Scientist: What is the target?

Colleague: A Knr4/Smi1-like domain-containing protein from Acinetobacter, possibly just one domain of it.

Scientist: Here is the target sequence: MNAITIISDYGEVNIDVIRDFENSKQVEFPKKYVDLISKYNGLSFIESWFNYINYDGEIDEASFSFLAYGNPIGSSSIESSQDFDIYSYNKIINFGTVGNGDYISFDYRSDLFSKDPQIVMLLHDKYVEDEDGNLKMKIIKIADNFNNFLDMLHS

And the starting 64-residue minibinder: GNMTEEEFFEEIEKLTQLLIRKFKFQEAHLKTWTEEVTLEVDGRTVTIIIYYDDGVVEYEVFIQ

Folding the sequences together gives this model.
Amino acid sequence: MNAITIISDYGEVNIDVIRDFENSKQVEFPKKYVDLISKYNGLSFIESWFNYINYDGEIDEASFSFLAYGNPIGSSSIESSQDFDIYSYNKIINFGTVGNGDYISFDYRSDLFSKDPQIVMLLHDKYVEDEDGNLKMKIIKIADNFNNFLDMLHS
Amino acid sequence: GNMTEEEFFEEIEKLTQLLIRKFKFQEAHLKTWTEEVTLEVDGRTVTIIIYYDDGVVEYEVFIQ
């Protein structure tokens, strides 16, 4: 991650809040994420843009912001941003957003015990039907792990 | 600080434009919004207030 210019945050969050959330999802988040978000809850910063290949196969860009723990006023809460009706619950965990309603998420589908899952984007306006007829948000791979995602970010 | 006066105000303008870009993306669904950001630039506290109203962007800069 390059040097960051902080726009806003909601202060520190007790590590036990993050650990309780991990336990409720039966996962372990990447160390760099925990270190960062525990110090800067709901961090928003200037160097937050990334480029990706969108669902139509075109190069696109989006600006990333972290979801916040504890439901602070004016933020999108991580606790309320886990929609179990749309995908396999407890295997894809939203931790950030891009301002159009899409989520940025840890993807534990291939290994629930990973300490460094791949990073995906969940699309708010594209759906696929699973084998049982349930609609799920379309998923796009963004990065191999959290550190690589941070390295993609630019102003 | 190590910046000249010219470099200092150029940096503030650069940061302002980067902030405008991010907030226009984040608030694309709103016709009006106001965002206030306080930053340190060359050891000085700078507050930038950005006003958006239906395609028109204005801003104010306060330096301490």
């Amino acid at each position: 991650m390059n040097a960051i210019t902080i726009i806003s945050d909601y202060g520190e969050v007790n590590i036990d809040v993050i650990r309780d959330f991990e336990n409720s999802k039966q996962v372990e988040f990447p160390k760099k994420y925990v270190d960062l978000i525990s110090k800067y809850n709901g961090l928003s910063f200037i160097e937050s843009w990334f480029n990706y290949i969108n669902y139509d196969g075109e190069i696109d860009e989006a600006s990333f912001s972290f979801l916040a723990y504890g439901n602070p006023i004016g933020s999108s809460s991580i606790e309320s941003s886990q929609d179990f009706d749309i995908y396999s619950y407890n295997k894809i965990i939203n931790f950030g957003t891009v301002g159009n309603g899409d989520y940025i998420s840890f993807d534990y589908r291939s290994d629930l015990f990973s300490k460094d899952p791949q990073i995906v984007m969940l699309l708010h306006d594209k759906y696929v039907e699973d084998e049982d007829g349930n609609l799920k948000m379309k998923i796009i791979k963004i990065a191999d792990n959290f550190n690589n995602f941070l390295d993609m970010l630019h102003s | 600080g190590n910046m000249t006066e010219e470099e200092f105000f150029e940096e503030i303008e650069k940061l302002t434009q980067l902030l405008i870009r991010k907030f226009k993306f984040q608030e694309a669904h709103l016709k009006t919004w106001t965002e206030e950001v306080t930053l340190e630039v060359d050891g000085r506290t700078v507050t930038i207030i950005i006003y958006y109203d239906d395609g028109v962007v204005e801003y104010e800069v306060f330096i301490q």

Where does it sit?

Colleague: Mainly its first helix lies against target strands bearing Trp49, Glu61 to Ser65 and Val98, and loops bearing Ile7 and Ile46. All structures and binding changes here are computed, with no measurement to confirm them.

Scientist: Each mutation goes into the best design so far, the parent. Describe how the L19V, F25M mutant binds. Binder Leu19 packs on target Ile7 and Ile46, and binder Phe25 on target Trp49, Ala62, Ser63 and Val98.

Colleague: Far more weakly than the parent, by prediction. Val19 loses target Ile7, and Met25 touches only target Trp49 and Gly99. Reduced packing at either position could be responsible.

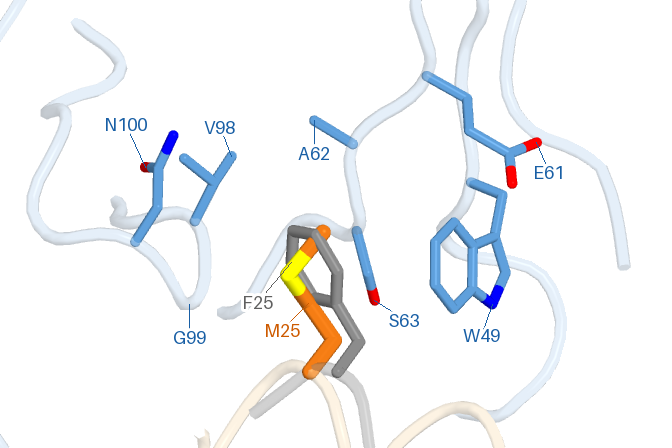
F25M near target Trp49, Ala62 and Val98, with the old side chain gray, the new orange and target residues blue. Each close-up shows one of several predicted models, with close polar atoms joined by dashes; the description keeps to bonds found in a majority of the models.

Scientist: Do K22F and F25H together leave binding intact? Binder Lys22 touches target Ile7 and hydrogen-bonds to Ser48, Ser63 and the Phe64 backbone.

Colleague: Yes, predicted binding is essentially untouched, so the parent stays. Phe22 packs on target Ile7, Ser44 and Ser63. His25 keeps most of the old packing and bonds to the target's Ser63 and Gly99 backbones, perhaps offsetting lysine's lost bonds.

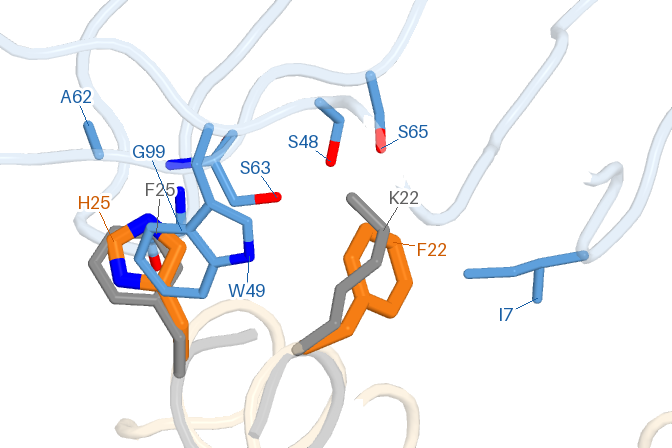
K22F and F25H near target Ile7, Trp49 and Ser63.

Scientist: Binder Gln26 only grazes target Ser44, Ser65 and Gly99. After Q26Y, how well does it bind?

Colleague: Better, the prediction says, making this the new parent. Tyr26 packs on target Ser63, Ser65, Val98 and Gly99, hydrogen-bonding to Ser63, Ser65 and Thr97. Binder Lys22 adds bonds to target Phe45 and Ser65. The ring probably fills underused space.

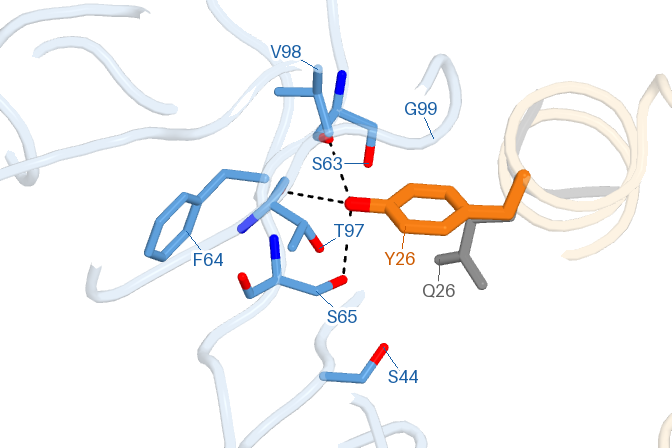
Q26Y near target Ser63, Ser65 and Val98.

Scientist: I only have budget for improvements. Does K22M with Y26F, changing both those hydrogen-bonding residues, qualify?

Colleague: It doesn't; predicted binding falls sharply, and no reliable complex emerges. Both side chains lose their polar tips, but this pair cannot show which loss matters.

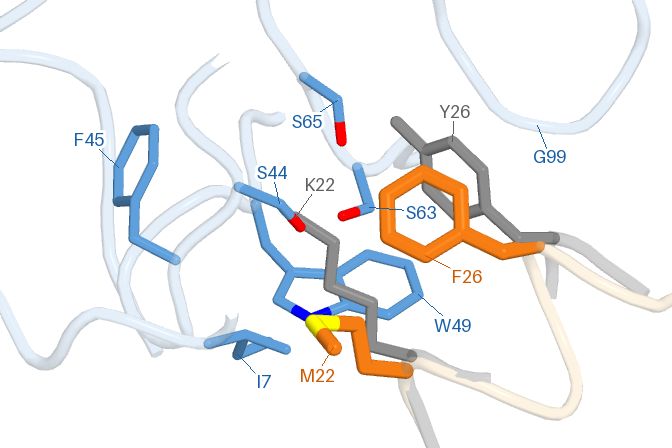
K22M and Y26F overlaid on the parent's pose, near target Ser63 and Ser65.

Scientist: Binder Arg21 packs on target Trp49, forms a salt bridge with Glu61 and bonds to the Ser155 backbone. Is binding worse or better with R21K plus Y26E?

Colleague: Much worse in the model, with no dependable placement. Lysine keeps the charge, so I suspect replacing the packed ring with a carboxylate, which is costly to bury.

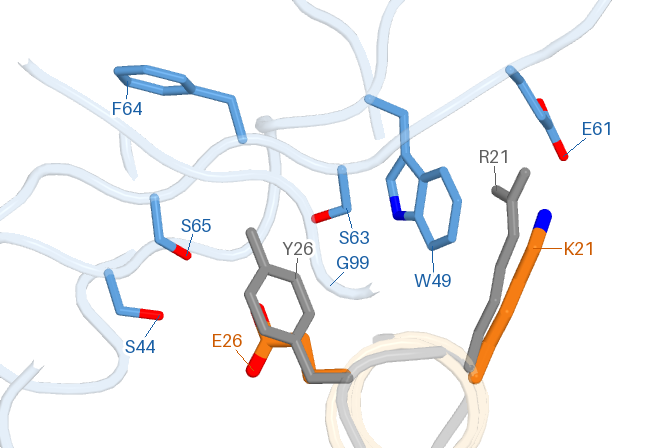
R21K and Y26E overlaid on the parent's pose, near target Glu61 and Ser65.

Scientist: Is K22V, replacing the lysine bonded to the target's serines, a stronger binder?

Colleague: No, it is predicted to be far weaker, and its position is uncertain. Valine is probably too short to replace those bonds with packing.

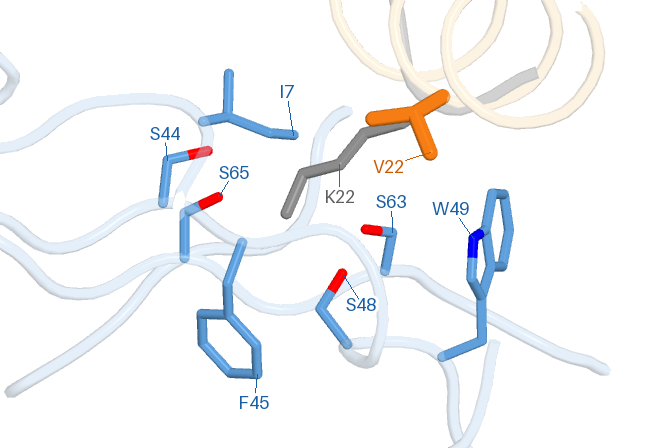
K22V overlaid on the parent's pose, near target Ser48, Ser63 and Ser65.

Scientist: Describe T32S. Binder Thr32, in the first strand, makes no steady target contact.

Colleague: It is expected to bind about as the parent does, and isn't kept. Serine makes no steady contact either.

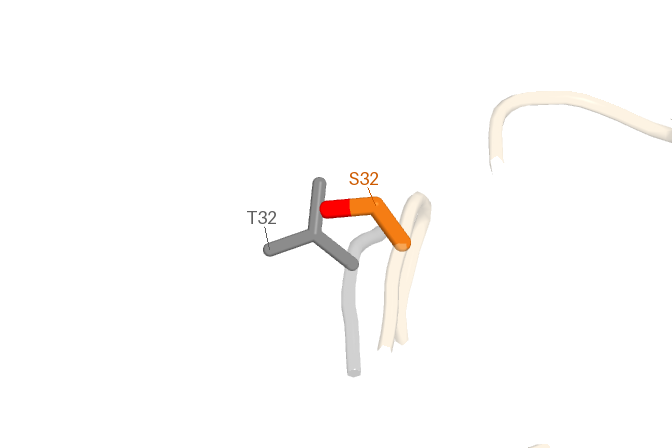
T32S, with no target residue close enough to draw.

Scientist: Do L19I and L39G leave binding intact? Binder Leu19 rests on the two target isoleucines, while binder Leu39 brushes target Thr5 and Ile6.

Colleague: No, modelled binding is badly impaired, without a credible pose. Isoleucine's branching may fit poorly, or glycine may loosen the binder's strand.

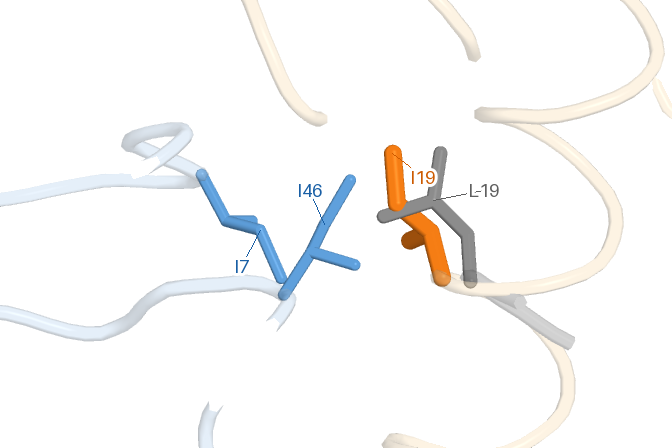
L19I near target Ile7 and Ile46.

Scientist: Binder Leu15 just skims target Ile46, and binder Arg21 pairs with target Glu61. After L15I and R21N, how well does it bind?

Colleague: Probably far less well; the model finds no convincing arrangement. Short, neutral asparagine cannot form the salt bridge, though L15I may contribute too.

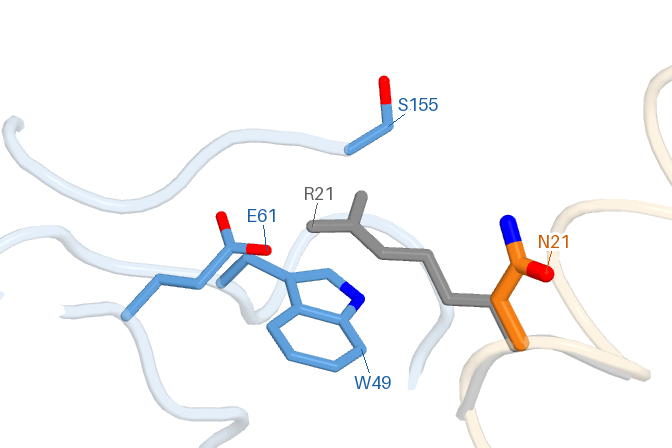
R21N overlaid on the parent's pose, near target Trp49 and Glu61.

Scientist: Does R21K alone, at that same salt bridge, qualify for my budget?

Colleague: It doesn't; predicted binding is flat. Lysine keeps target Trp49 and Glu61 but loses Ser155, so that backbone bond looks dispensable. This also points to Y26E in the earlier pair.

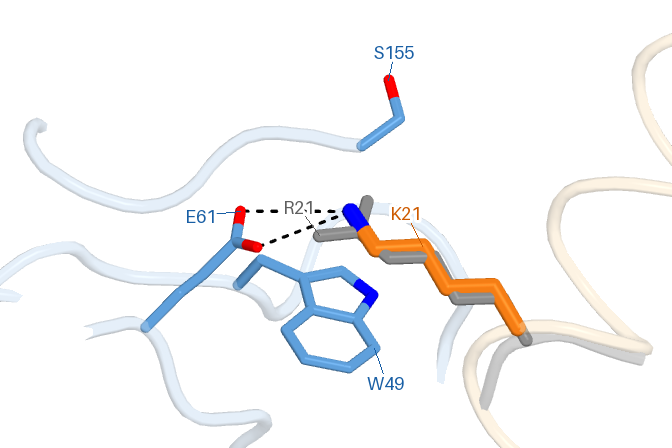
R21K near target Trp49, Glu61 and Ser155.

Scientist: Is binding worse or better with L15R and L19W, replacing two leucines facing target Ile46?

Colleague: Far worse, as computed. The binder shifts, with both new residues meeting target Glu129 and Trp19 also packing on target Leu135. Added charge and bulk may not suit the original nonpolar patch.

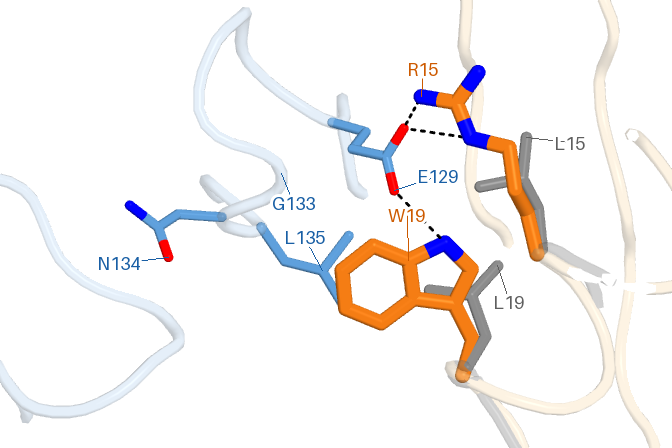
L15R and L19W near target Glu129 and Leu135, with the old binder overlaid on the new pose.

Scientist: Binder Leu18 packs on target Ile46 and Ser155. Is L18K stronger?

Colleague: No, it is predicted to be weaker. Lysine touches the same residues, so contacts don't explain it. Perhaps a charge beside target Ile46 is unfavorable.

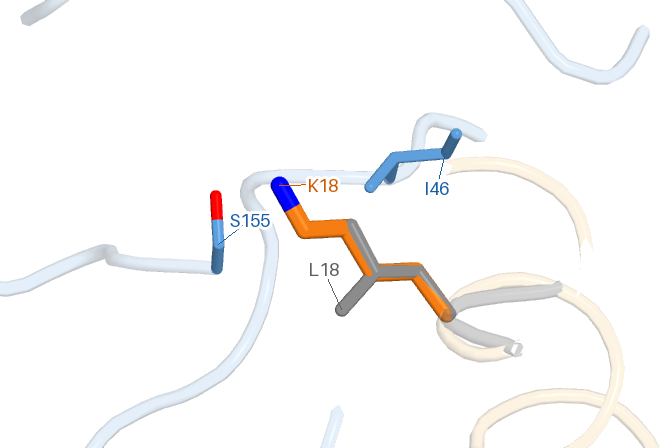
L18K near target Ile46 and Ser155.

Scientist: Describe V37F. Binder Val37 packs on target Ile7 from the first strand.

Colleague: Predicted binding is much weaker. Phe37 still touches target Ile7, but binder Lys22 loses its bond to the target's Phe45 backbone. The larger ring may crowd the interface.

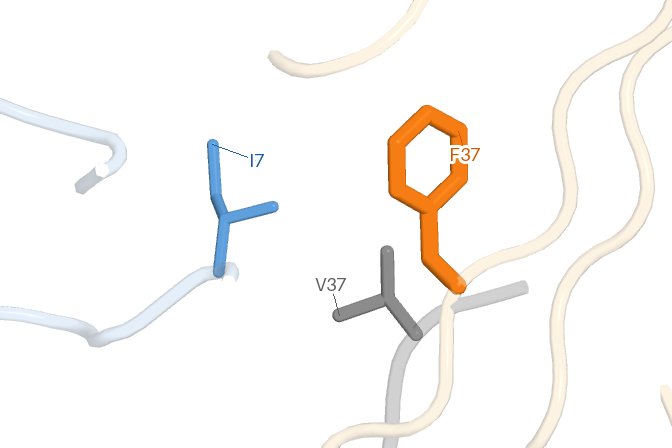
V37F near target Ile7.

Scientist: Does Y26I, replacing the ring against target Ser65 and Val98, leave binding intact?

Colleague: No, predicted binding drops steeply. The binder sits differently, with Ile26 on target Phe84. A branched side chain apparently cannot stand in for the flat ring.

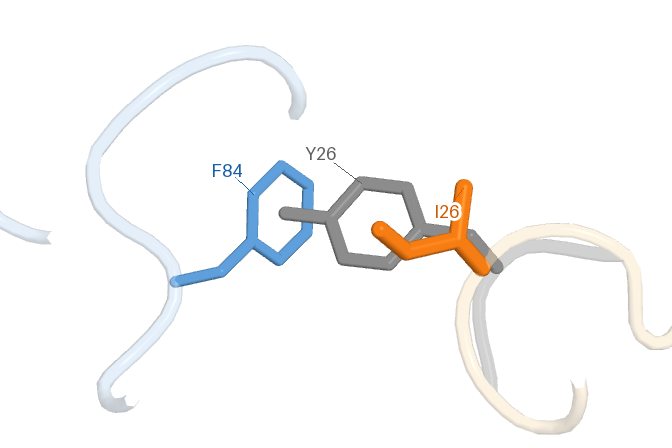
Y26I near target Phe84, with the old binder overlaid on the new pose.

Scientist: After L18Q and Y26F, how well does it bind? Binder Leu18 touches target Ile46 and Ser155, and binder Tyr26 both packs and hydrogen-bonds.

Colleague: Better, by prediction, so this becomes the parent. Gln18 retains only target Ile46, while Phe26 packs on target Ser63, Phe64, Ser65, Val98 and Gly99. Neither mutation earns the credit alone, but the hydroxyl appears unnecessary, which casts suspicion on K22M in the earlier pair.

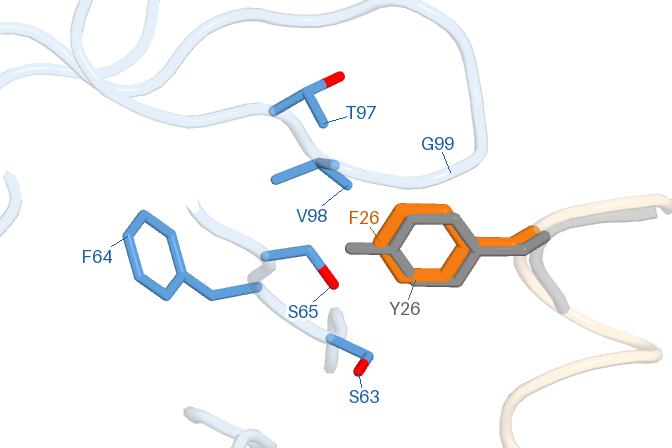
Y26F near target Ser63, Phe64, Ser65 and Val98.

Scientist: Does K22V with F25W qualify? Binder Lys22 has its hydrogen-bond network, and binder Phe25 lies against target Trp49 and Val98.

Colleague: It doesn't; predicted binding goes far down, with no trustworthy pose. K22V did that alone before, so tryptophan's own effect is unclear.

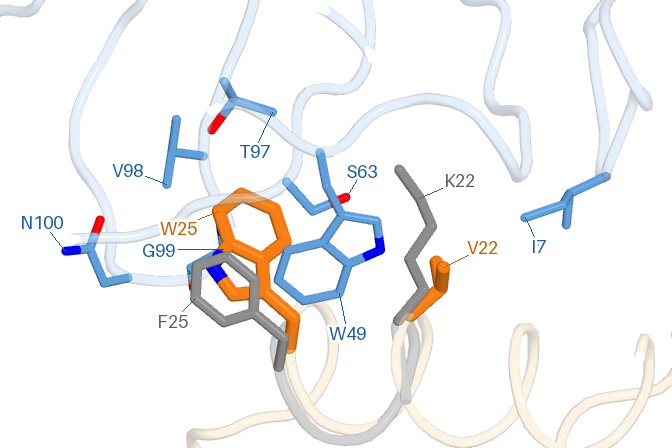
K22V and F25W overlaid on the parent's pose, near target Trp49, Ser63 and Val98.

Scientist: Which design is best overall?

Colleague: The one with Gln18 and Phe26, predicted to bind far better than the start, with a confidently modelled interface: GNMTEEEFFEEIEKLTQQLIRKFKFFEAHLKTWTEEVTLEVDGRTVTIIIYYDDGVVEYEVFIQ

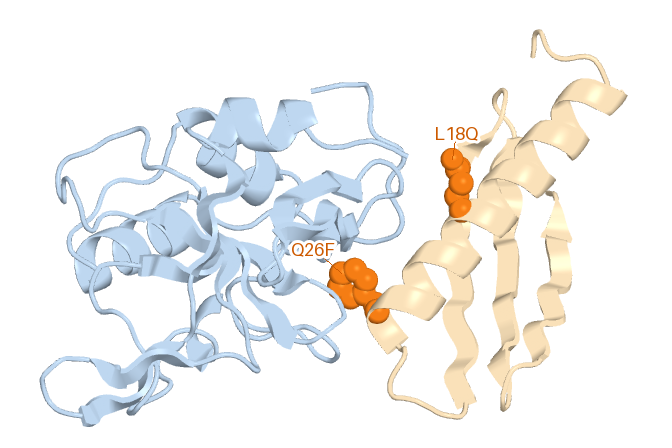
The final complex, with the target pale blue, the binder pale orange and the changed side chains as orange spheres.

Scientist: So what does this target want?

Colleague: The predictions favor aromatic rings at binder positions 25 and 26, covering target Trp49, Ser63 to Ser65, Val98 and Gly99. They favor a long positive side chain at binder 21 for target Glu61, and lysine at binder 22 for the serines and nearby backbone, although phenylalanine holds up there alongside His25. Binder Leu19, Phe23 and Val37 cover target Ile7, with Leu19 and Gln18 on target Ile46.

On the binder, they argue against lysine at 18, valine and probably methionine at 22, isoleucine or glutamate at 26, and a bulky ring at 37. Leu19 is safest kept, though it only ever changes alongside another mutation.